Designing a minibinder against an Aspergillus PRELI/MSF1 domain protein

This site posed a problem of mixed chemistry. Exposed tryptophans and aliphatic side chains offered surface to bury, but lysines and an arginine lay right beside them, and charged groups are costly to cover without a partner. The target was a PRELI/MSF1 domain-containing protein from Aspergillus, possibly just one domain of it. Every structure and binding outcome here was computed, with nothing measured.

Target sequence: MKVFSSNCTFDYSWNEVSTANWRKYCPWNDKSTHVVGVDTLSRSVDQATGILRTERLITCDQSVPQWVLSLFGGSATSHVYEISYVDPIAKKVTMCSSNLTWSNVLNVQETVIYRPSPSKANSTDFNQEAKITALCGGWQKIKNKVEEASVERFSQNAKRGREGFEAVLEMSRRVFGEQREHEKRQLQS

Starting binder: MEEKFRRVLIGFLVWAENGSPEMEELLKEKKKEEPELFREFAEYMREKHGDNEEVRKLLDRLF

Co-folded model of the target and the binder:
Amino acid sequence: MKVFSSNCTFDYSWNEVSTANWRKYCPWNDKSTHVVGVDTLSRSVDQATGILRTERLITCDQSVPQWVLSLFGGSATSHVYEISYVDPIAKKVTMCSSNLTWSNVLNVQETVIYRPSPSKANSTDFNQEAKITALCGGWQKIKNKVEEASVERFSQNAKRGREGFEAVLEMSRRVFGEQREHEKRQLQS
Amino acid sequence: MEEKFRRVLIGFLVWAENGSPEMEELLKEKKKEEPELFREFAEYMREKHGDNEEVRKLLDRLF
């Protein structure tokens, strides 16, 4: 098992981030075009805590050569399972995901946490961890190299995902700004 | 795809993508340890994908 970790700060409030998080698969996000389906499997609020729990199935197009697809049954799609928790009291969004497709070859368990930044006003801290395990039996050296390569690929994809989410945040701020200005003009007329 | 090939396959795919000399050496080491498994994998890959030149080149380097 190898572990990827990444931390950054978005210059957007936790309220902006928590609101935008359910929009990250929208058409505005040109970095998520590989996502072809998002299905909400369940959504509930714990009445004692107010925590919103959401389960989603994410369907993606695979970007691999045709001969690779043929090795794995010819499917052009893959599936990721995601559980998210929005805690409005603690101001914490937690997202846990795992691959369903290929999980018997390479398992990826991801945890993402969004919290208000303690050091910057109107900012949100992003913490990402991924645990990557290759299923190579007793072939430890090959397992290590597969996991190292997979961490590098995950790192590159994670960078692209953060850029896409920042674009959603920017669009959301612009839309709310335009809506606010329109409402001001209506009230003044 | 047969379960017995999964160990070879994931290593082969990573090597196919990045061309790592270290991964190639490790695969050749395991080929010496389990020659029948690797022979069966090569036969499977040549039968299914032998018309792809990139696959043929990779198999020829490994075998």

The binder had 63 residues in four helices, so any higher residue number belongs to the target, and lower numbers are the binder's unless marked otherwise. The site included a helical stretch from Gln66 to Phe72, loops around Val105 and Trp139, and a helical face from Lys141 to Arg153. Each candidate was made from, and compared with, the best design so far, which I call the template.

1. Compared with the starting template, Val14 to Leu was predicted to be far worse. Val14, in helix 1, had packed against the target's Val146, and with leucine the binder could no longer be placed reliably. Leucine is just as hydrophobic but reaches farther and branches differently, so a poor fit in a tight space is the likely cause.

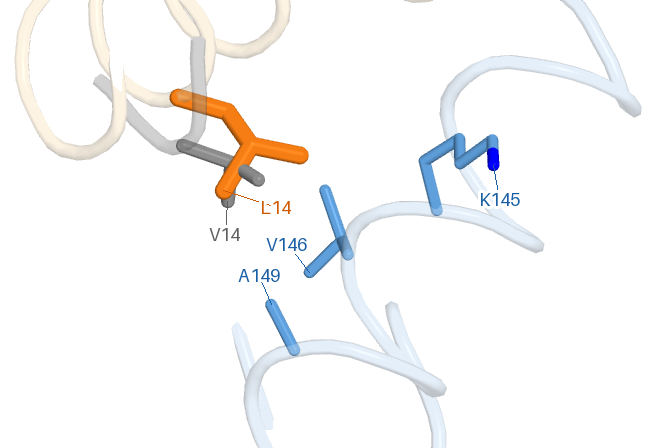
Binder Val14 to Leu beside Lys145, Val146 and Ala149, with the old side chain gray, the new one orange and target residues blue. These views use one predicted model apiece and draw its polar contacts as dashes; the discussion ignores those that don't recur across predictions.

2. Introducing Met1 to Pro, Arg7 to Leu and Leu26 to Arg sharply decreased predicted affinity and left no dependable model of the complex. Met1 had only grazed the target's Leu71, but Arg7 in helix 1 had lain against Cys136, Gly137 and Trp139, and Leu26 in helix 2 against Lys141, Ile142 and Lys145. An arginine between those lysines could be repelled, although the mutations cannot be judged separately.

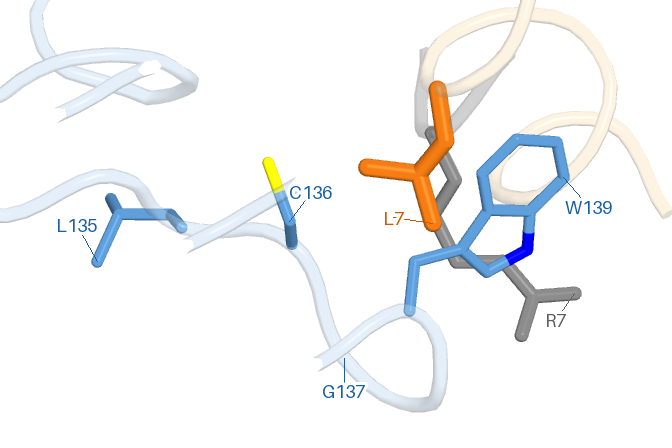
Binder Arg7 to Leu beside the target's Leu135, Cys136, Gly137 and Trp139.

3. The short version for Leu27 to Tyr: likely much worse binding. This helix 2 leucine had hardly reached the target's Ile142, yet the candidate had no trustworthy docking. So small a contact does not explain the loss; the larger ring may have disturbed the binder's own packing.

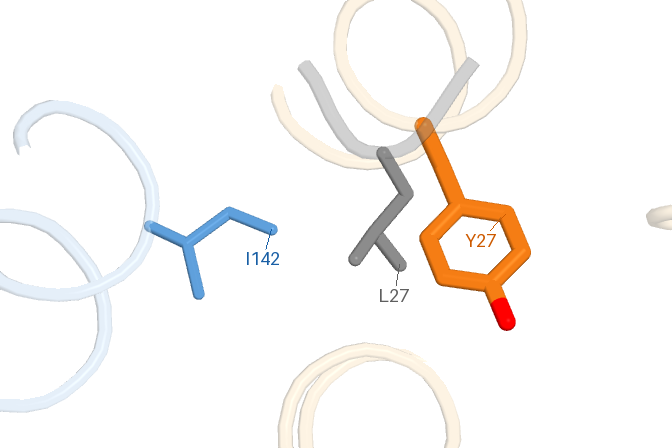
Binder Leu27 to Tyr near the target's Ile142.

4. Glu22 to Lys came out far behind the template in the prediction. Glu22, in helix 2, had packed against the target's Lys145 and formed a salt bridge with it. After the charge reversal the binding arrangement was uncertain, plausibly because an attraction had become a repulsion.

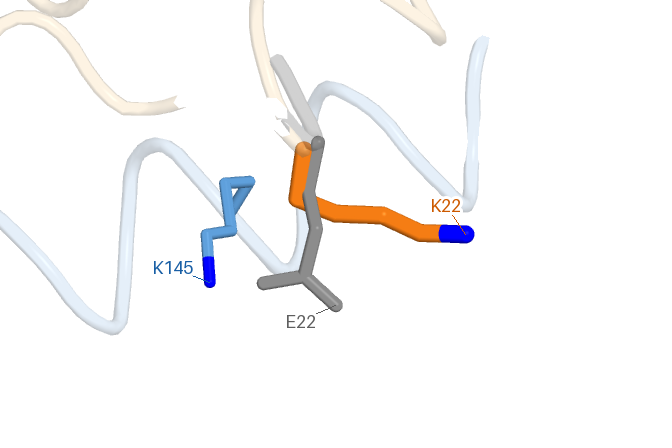
Binder Glu22 to Lys next to the target's Lys145.

5. Putting Glu22 to Tyr and Lys30 to Met into the binder greatly lowered its modelled affinity. Again no convincing complex emerged. Tyrosine could not supply the negative charge that had paired with the target's Lys145, and methionine removed the positive charge from a helix 2 side chain that had rested on Trp139 and Ile142. Either could have mattered.

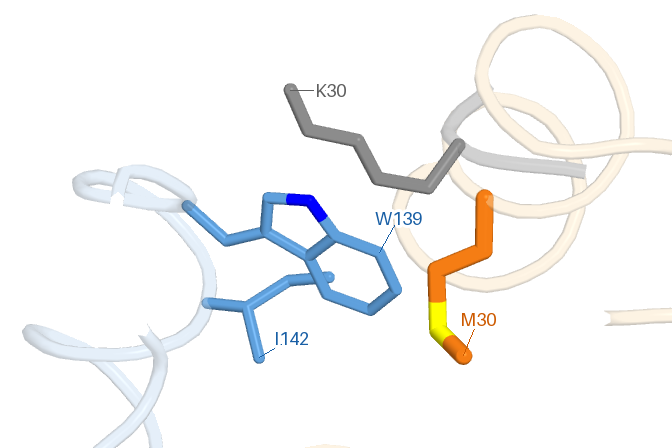
Binder Lys30 to Met near the target's Trp139 and Ile142, with the variant laid onto the earlier design's pose.

6. For Phe12 to Val with Leu13 to Gln, the expectation was worse binding. Both original helix 1 residues had covered the target's Trp67, and Leu13 also met Val68. The candidate's position on the target was unresolved. Shrinking one side chain and making its neighbor polar probably left this hydrophobic patch poorly covered.

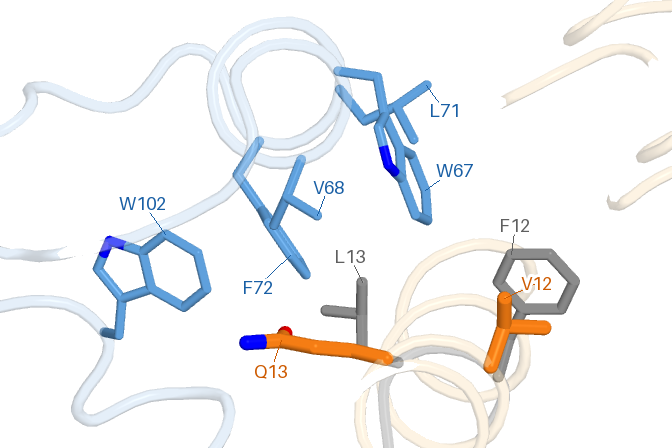
Binder Leu13 to Gln and Phe12 to Val beside the target's Trp67, Val68, Leu71, Phe72 and Trp102.

7. Against the template, Glu17 to Gln with Asn18 to Leu was computed to be worse. In helix 1, Glu17 had formed a salt bridge with the target's Arg153, whereas glutamine only brushed that residue and the target's Lys31. Leu18 packed on Ala149, which asparagine had scarcely reached, and Ile10 gained Cys136. However, Arg6 lost Val105, Ile10 lost Val146 and Lys30 lost Ile142. The new packing apparently did not pay for those losses and the missing charge pair.

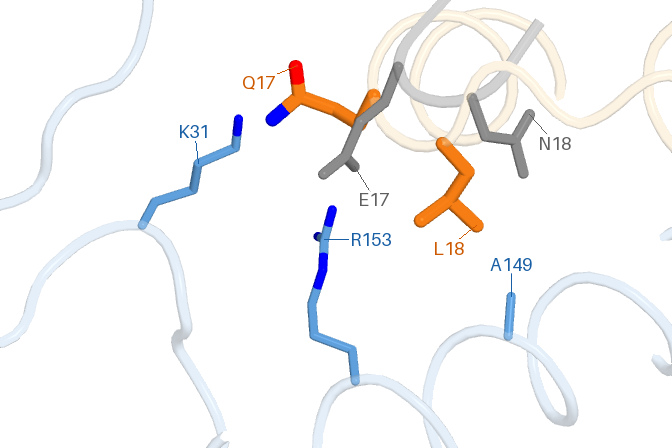
Binder Glu17 to Gln and Asn18 to Leu with the target's Lys31, Ala149 and Arg153.

8. Introducing Val14 to Thr and Asn18 to Thr increased predicted affinity, and this candidate became the template. Thr14 packed on the target's Val146 as valine had, and Thr18 stayed at the fringe of Ala149. Elsewhere, Asn52 came to rest on Trp67. Threonine keeps valine's compact, branched shape, which may be why it fitted, but these contacts do little to explain the gain or assign it to either mutation.

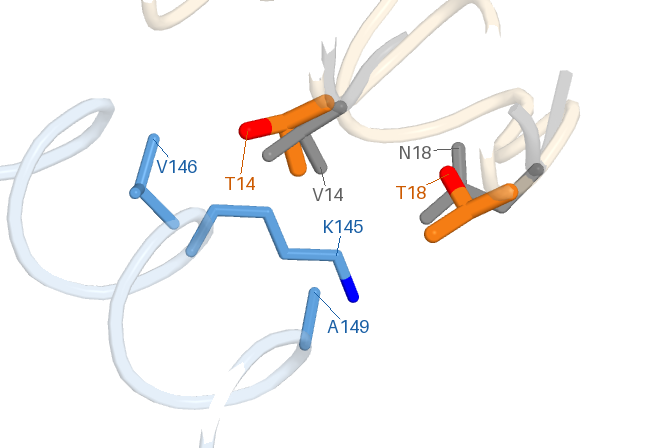
Binder Val14 to Thr and Asn18 to Thr facing the target's Lys145, Val146 and Ala149.

9. The verdict on Ser20 to Asp, Lys30 to Arg and Asn52 to Tyr: likely better binding, so all three were carried forward. Loop residue Ser20 had made no lasting contact, while aspartate formed a salt bridge with the target's Lys145. Arg30 kept lysine's packing on Trp139 and Ile142, and Tyr52, in the loop before helix 4, reached Gln66 as well as Trp67. Leu13 also gained packing on Phe72, and Glu34 on Trp139. The added charge pair and broader aromatic contact were both plausible contributors, but neither was isolated.

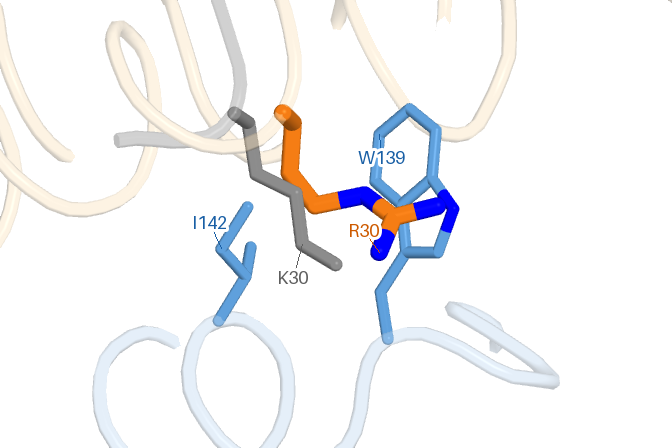
Binder Lys30 to Arg against the target's Trp139 and Ile142.

10. Ile10 to Trp was modelled as worse than the new template. From helix 1, isoleucine had contacted the target's Val105, Cys136 and Val146, and tryptophan traded Val146 for Trp102. Arg6 also came off Asn104, while Arg7 lost its packing on Cys136 and its hydrogen bond to the Gly137 backbone. The bulky ring seems to have pushed its neighbors away from the target's loops.

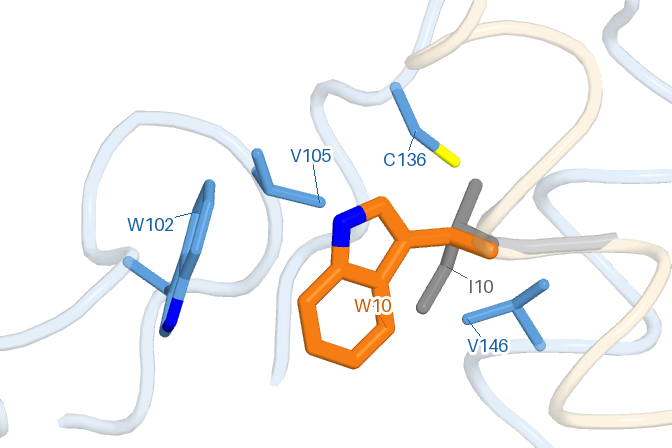
Binder Ile10 to Trp among the target's Trp102, Val105, Cys136 and Val146.

11. Adding Asp20 to Asn, Tyr52 to Arg and Glu54 to Trp decreased the computed affinity. Asn20 gave up the salt bridge with the target's Lys145, and Arg52 exchanged packing on Gln66 and Trp67 for a hydrogen bond to the Ser70 backbone. In helix 4, Trp54 lay against Trp67 and Leu71 but lacked glutamate's hydrogen bond to Trp67. Arg6, Phe12 and Glu34 lost packing too. The extra aromatic surface apparently could not offset all this.

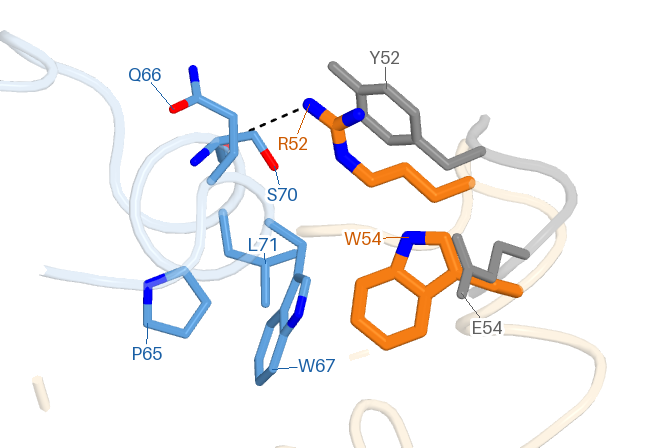
Binder Tyr52 to Arg and Glu54 to Trp around the target's Pro65, Gln66, Trp67, Ser70 and Leu71.

12. In brief, Thr14 to Met with Glu34 to Trp meant likely worse binding. Met14 extended beyond the target's Val146 to Lys145 and Ala149. Trp34, in a loop, still packed on Trp139 but lost the hydrogen bond that glutamate had made to it. Arg7 gained packing on Gly137 and Arg6 left Asn104. Crowding at position 14 would agree with the leucine result, though the missing hydrogen bond could equally be responsible.

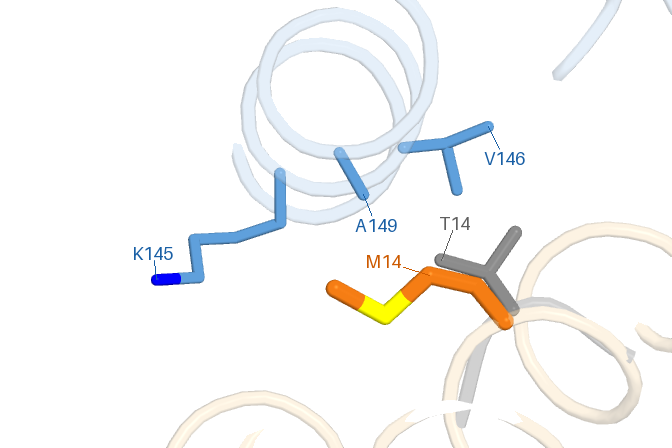
Binder Thr14 to Met beside the target's Lys145, Val146 and Ala149.

13. His49 to Tyr was predicted to be about equivalent to the template, which stayed in place. This helix 3 histidine had packed on the target's Ser70 and Leu71 and hydrogen-bonded to Ser70. Tyrosine kept the packing without that bond, while Tyr52 picked up a bond to Ser70, perhaps compensating.

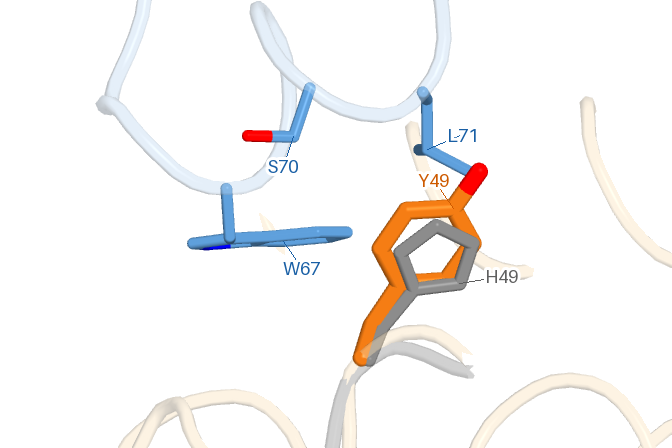
Binder His49 to Tyr near the target's Trp67, Ser70 and Leu71.

14. Introducing His49 to Gln left predicted affinity roughly unchanged, and histidine was retained. Glutamine preserved the hydrogen bond to the target's Ser70 and the packing on Leu71, but no longer packed on Ser70, and Glu34 lost its packing on Trp139. With the tyrosine result, this suggested a tolerant position that did not require a ring.

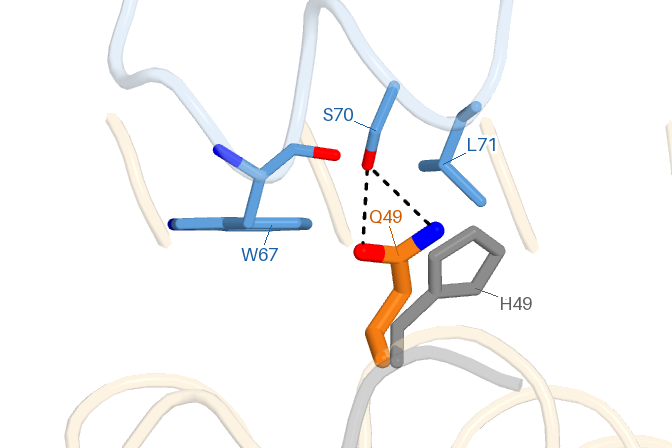
Binder His49 to Gln near the target's Trp67, Ser70 and Leu71.

15. The short version for Arg6 to Tyr, Ala16 to Phe and Arg30 to Ile: likely far worse binding. In helix 1, Tyr6 kept the target's Val105 but lost Asn104, and Phe16 added Pro65 to alanine's contact with Trp67. Ile30 still met Trp139 and Ile142, and Arg7 gained packing on Gly137. However, Glu34 lost both its hydrogen bond and its packing with Trp139, and Phe38 left that ring too. Disruption around Trp139 may have been the problem, though no single mutation can be blamed.

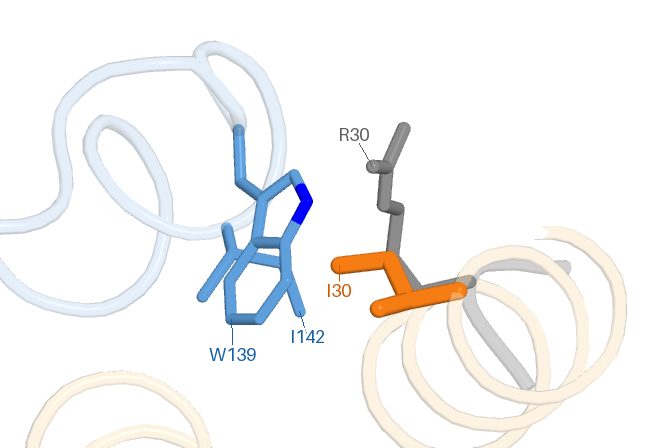
Binder Arg30 to Ile against the target's Trp139 and Ile142.

16. Leu9 to Ala was computed to be better than the template and replaced it. In the template, this helix 1 leucine had made only glancing contact with the target's Leu71 and Phe72, yet the smaller alanine packed on both. Met1 also settled onto that pair, and Ile10 reached Phe72, while Leu13 lost Trp67 and His49 lost its hydrogen bond to Ser70. Removing bulk probably let the helix and this patch fit more closely.

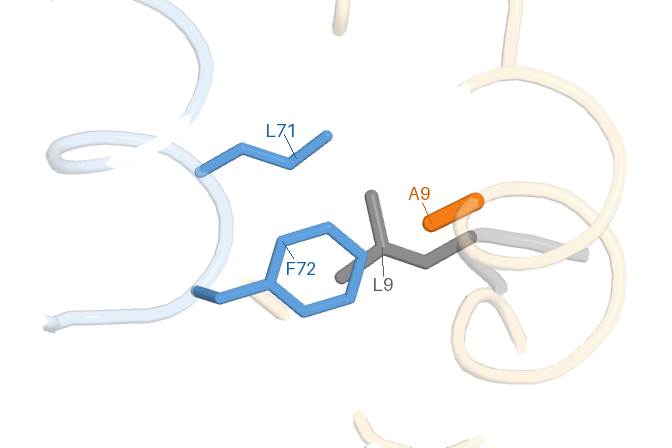
Binder Leu9 to Ala facing the target's Leu71 and Phe72.

17. Making Arg6 to Leu, Arg7 to Pro and Asp20 to Ser reduced the expected affinity. Leu6 packed on the target's Phe72 in place of arginine's hydrogen bond to the Asn104 backbone. Pro7 kept Cys136 and Trp139 but lost the bond to the Gly137 backbone, and Ser20 lost the salt bridge with Lys145. Ala9 also left Leu71, and Glu34 stopped hydrogen-bonding to Trp139. The polar losses offer a reasonable explanation, and proline may have strained helix 1 as well.

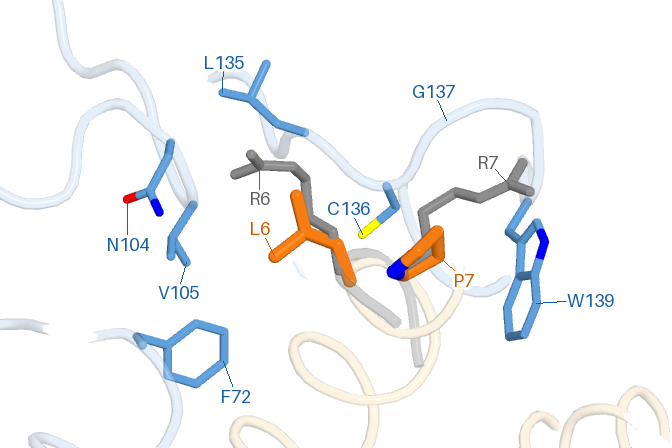
Binder Arg7 to Pro and Arg6 to Leu near the target's Phe72, Asn104, Val105, Cys136, Gly137 and Trp139.

18. For Arg30 to Leu, the prediction was much worse binding. Leucine packed on the target's Trp139 and Ile142 just as arginine had, and Leu27 gained Ile142. However, Arg7 lost its bond to the Gly137 backbone, Ile10 lost Leu135 and Met23 lost Ile142. Methionine and isoleucine here had also appeared in much poorer candidates, but this mutation stood alone. A long cationic side chain may suit the neighboring indole through a cation–π attraction, or help position the binder's Glu34.

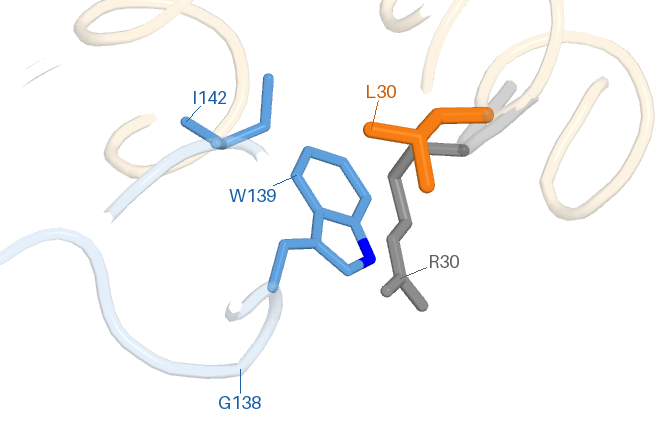
Binder Arg30 to Leu beside the target's Gly138, Trp139 and Ile142.

The best design overall was candidate 16, carrying Leu9 to Ala, Val14 to Thr, Asn18 to Thr, Ser20 to Asp, Lys30 to Arg and Asn52 to Tyr. It was predicted to bind far better than the start, with a confidently modelled interface.

Final binder: MEEKFRRVAIGFLTWAETGDPEMEELLKERKKEEPELFREFAEYMREKHGDYEEVRKLLDRLF

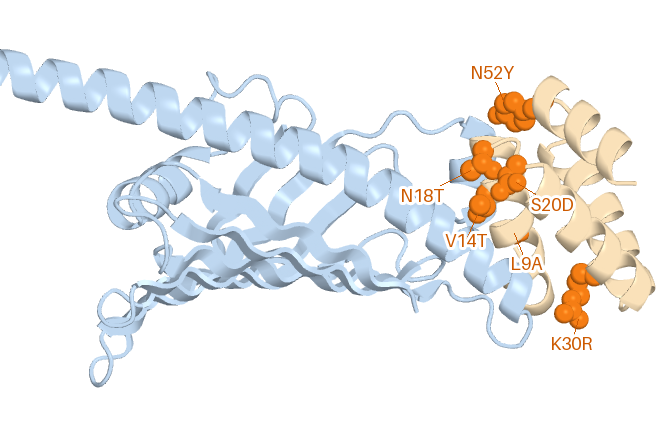
The whole final complex, with the target pale blue, the binder pale orange and side chains that differ from the start as orange spheres.

For this target, the predictions favored a closely fitted helix 1: alanine at binder position 9 against Leu71 and Phe72, isoleucine at 10 between Val105, Cys136 and Val146, and a small branched residue at 14 on Val146. Hydrophobic Phe12 and Leu13 covered the Trp67 to Phe72 patch, with Met45, Tyr52 and Val55 also on Trp67, while Met23 and Leu26 covered Ile142. Position 49 tolerated histidine, tyrosine or glutamine.

Around that core, the models favored acids at 20 and 22 for the target's Lys145 and at 17 for Arg153, and arginines at 6 and 7 for its loop backbones. Trp139 was best served by arginine or lysine at 30, a hydrogen bond from Glu34, and packing from Val8, Leu37 and Phe38. The things to avoid, by these predictions and allowing that many mutations came in groups, were extra bulk at 10, 14 or 27, a positive charge facing Lys145, an aliphatic residue at 30, and trading salt bridges or hydrogen bonds for more hydrophobic surface.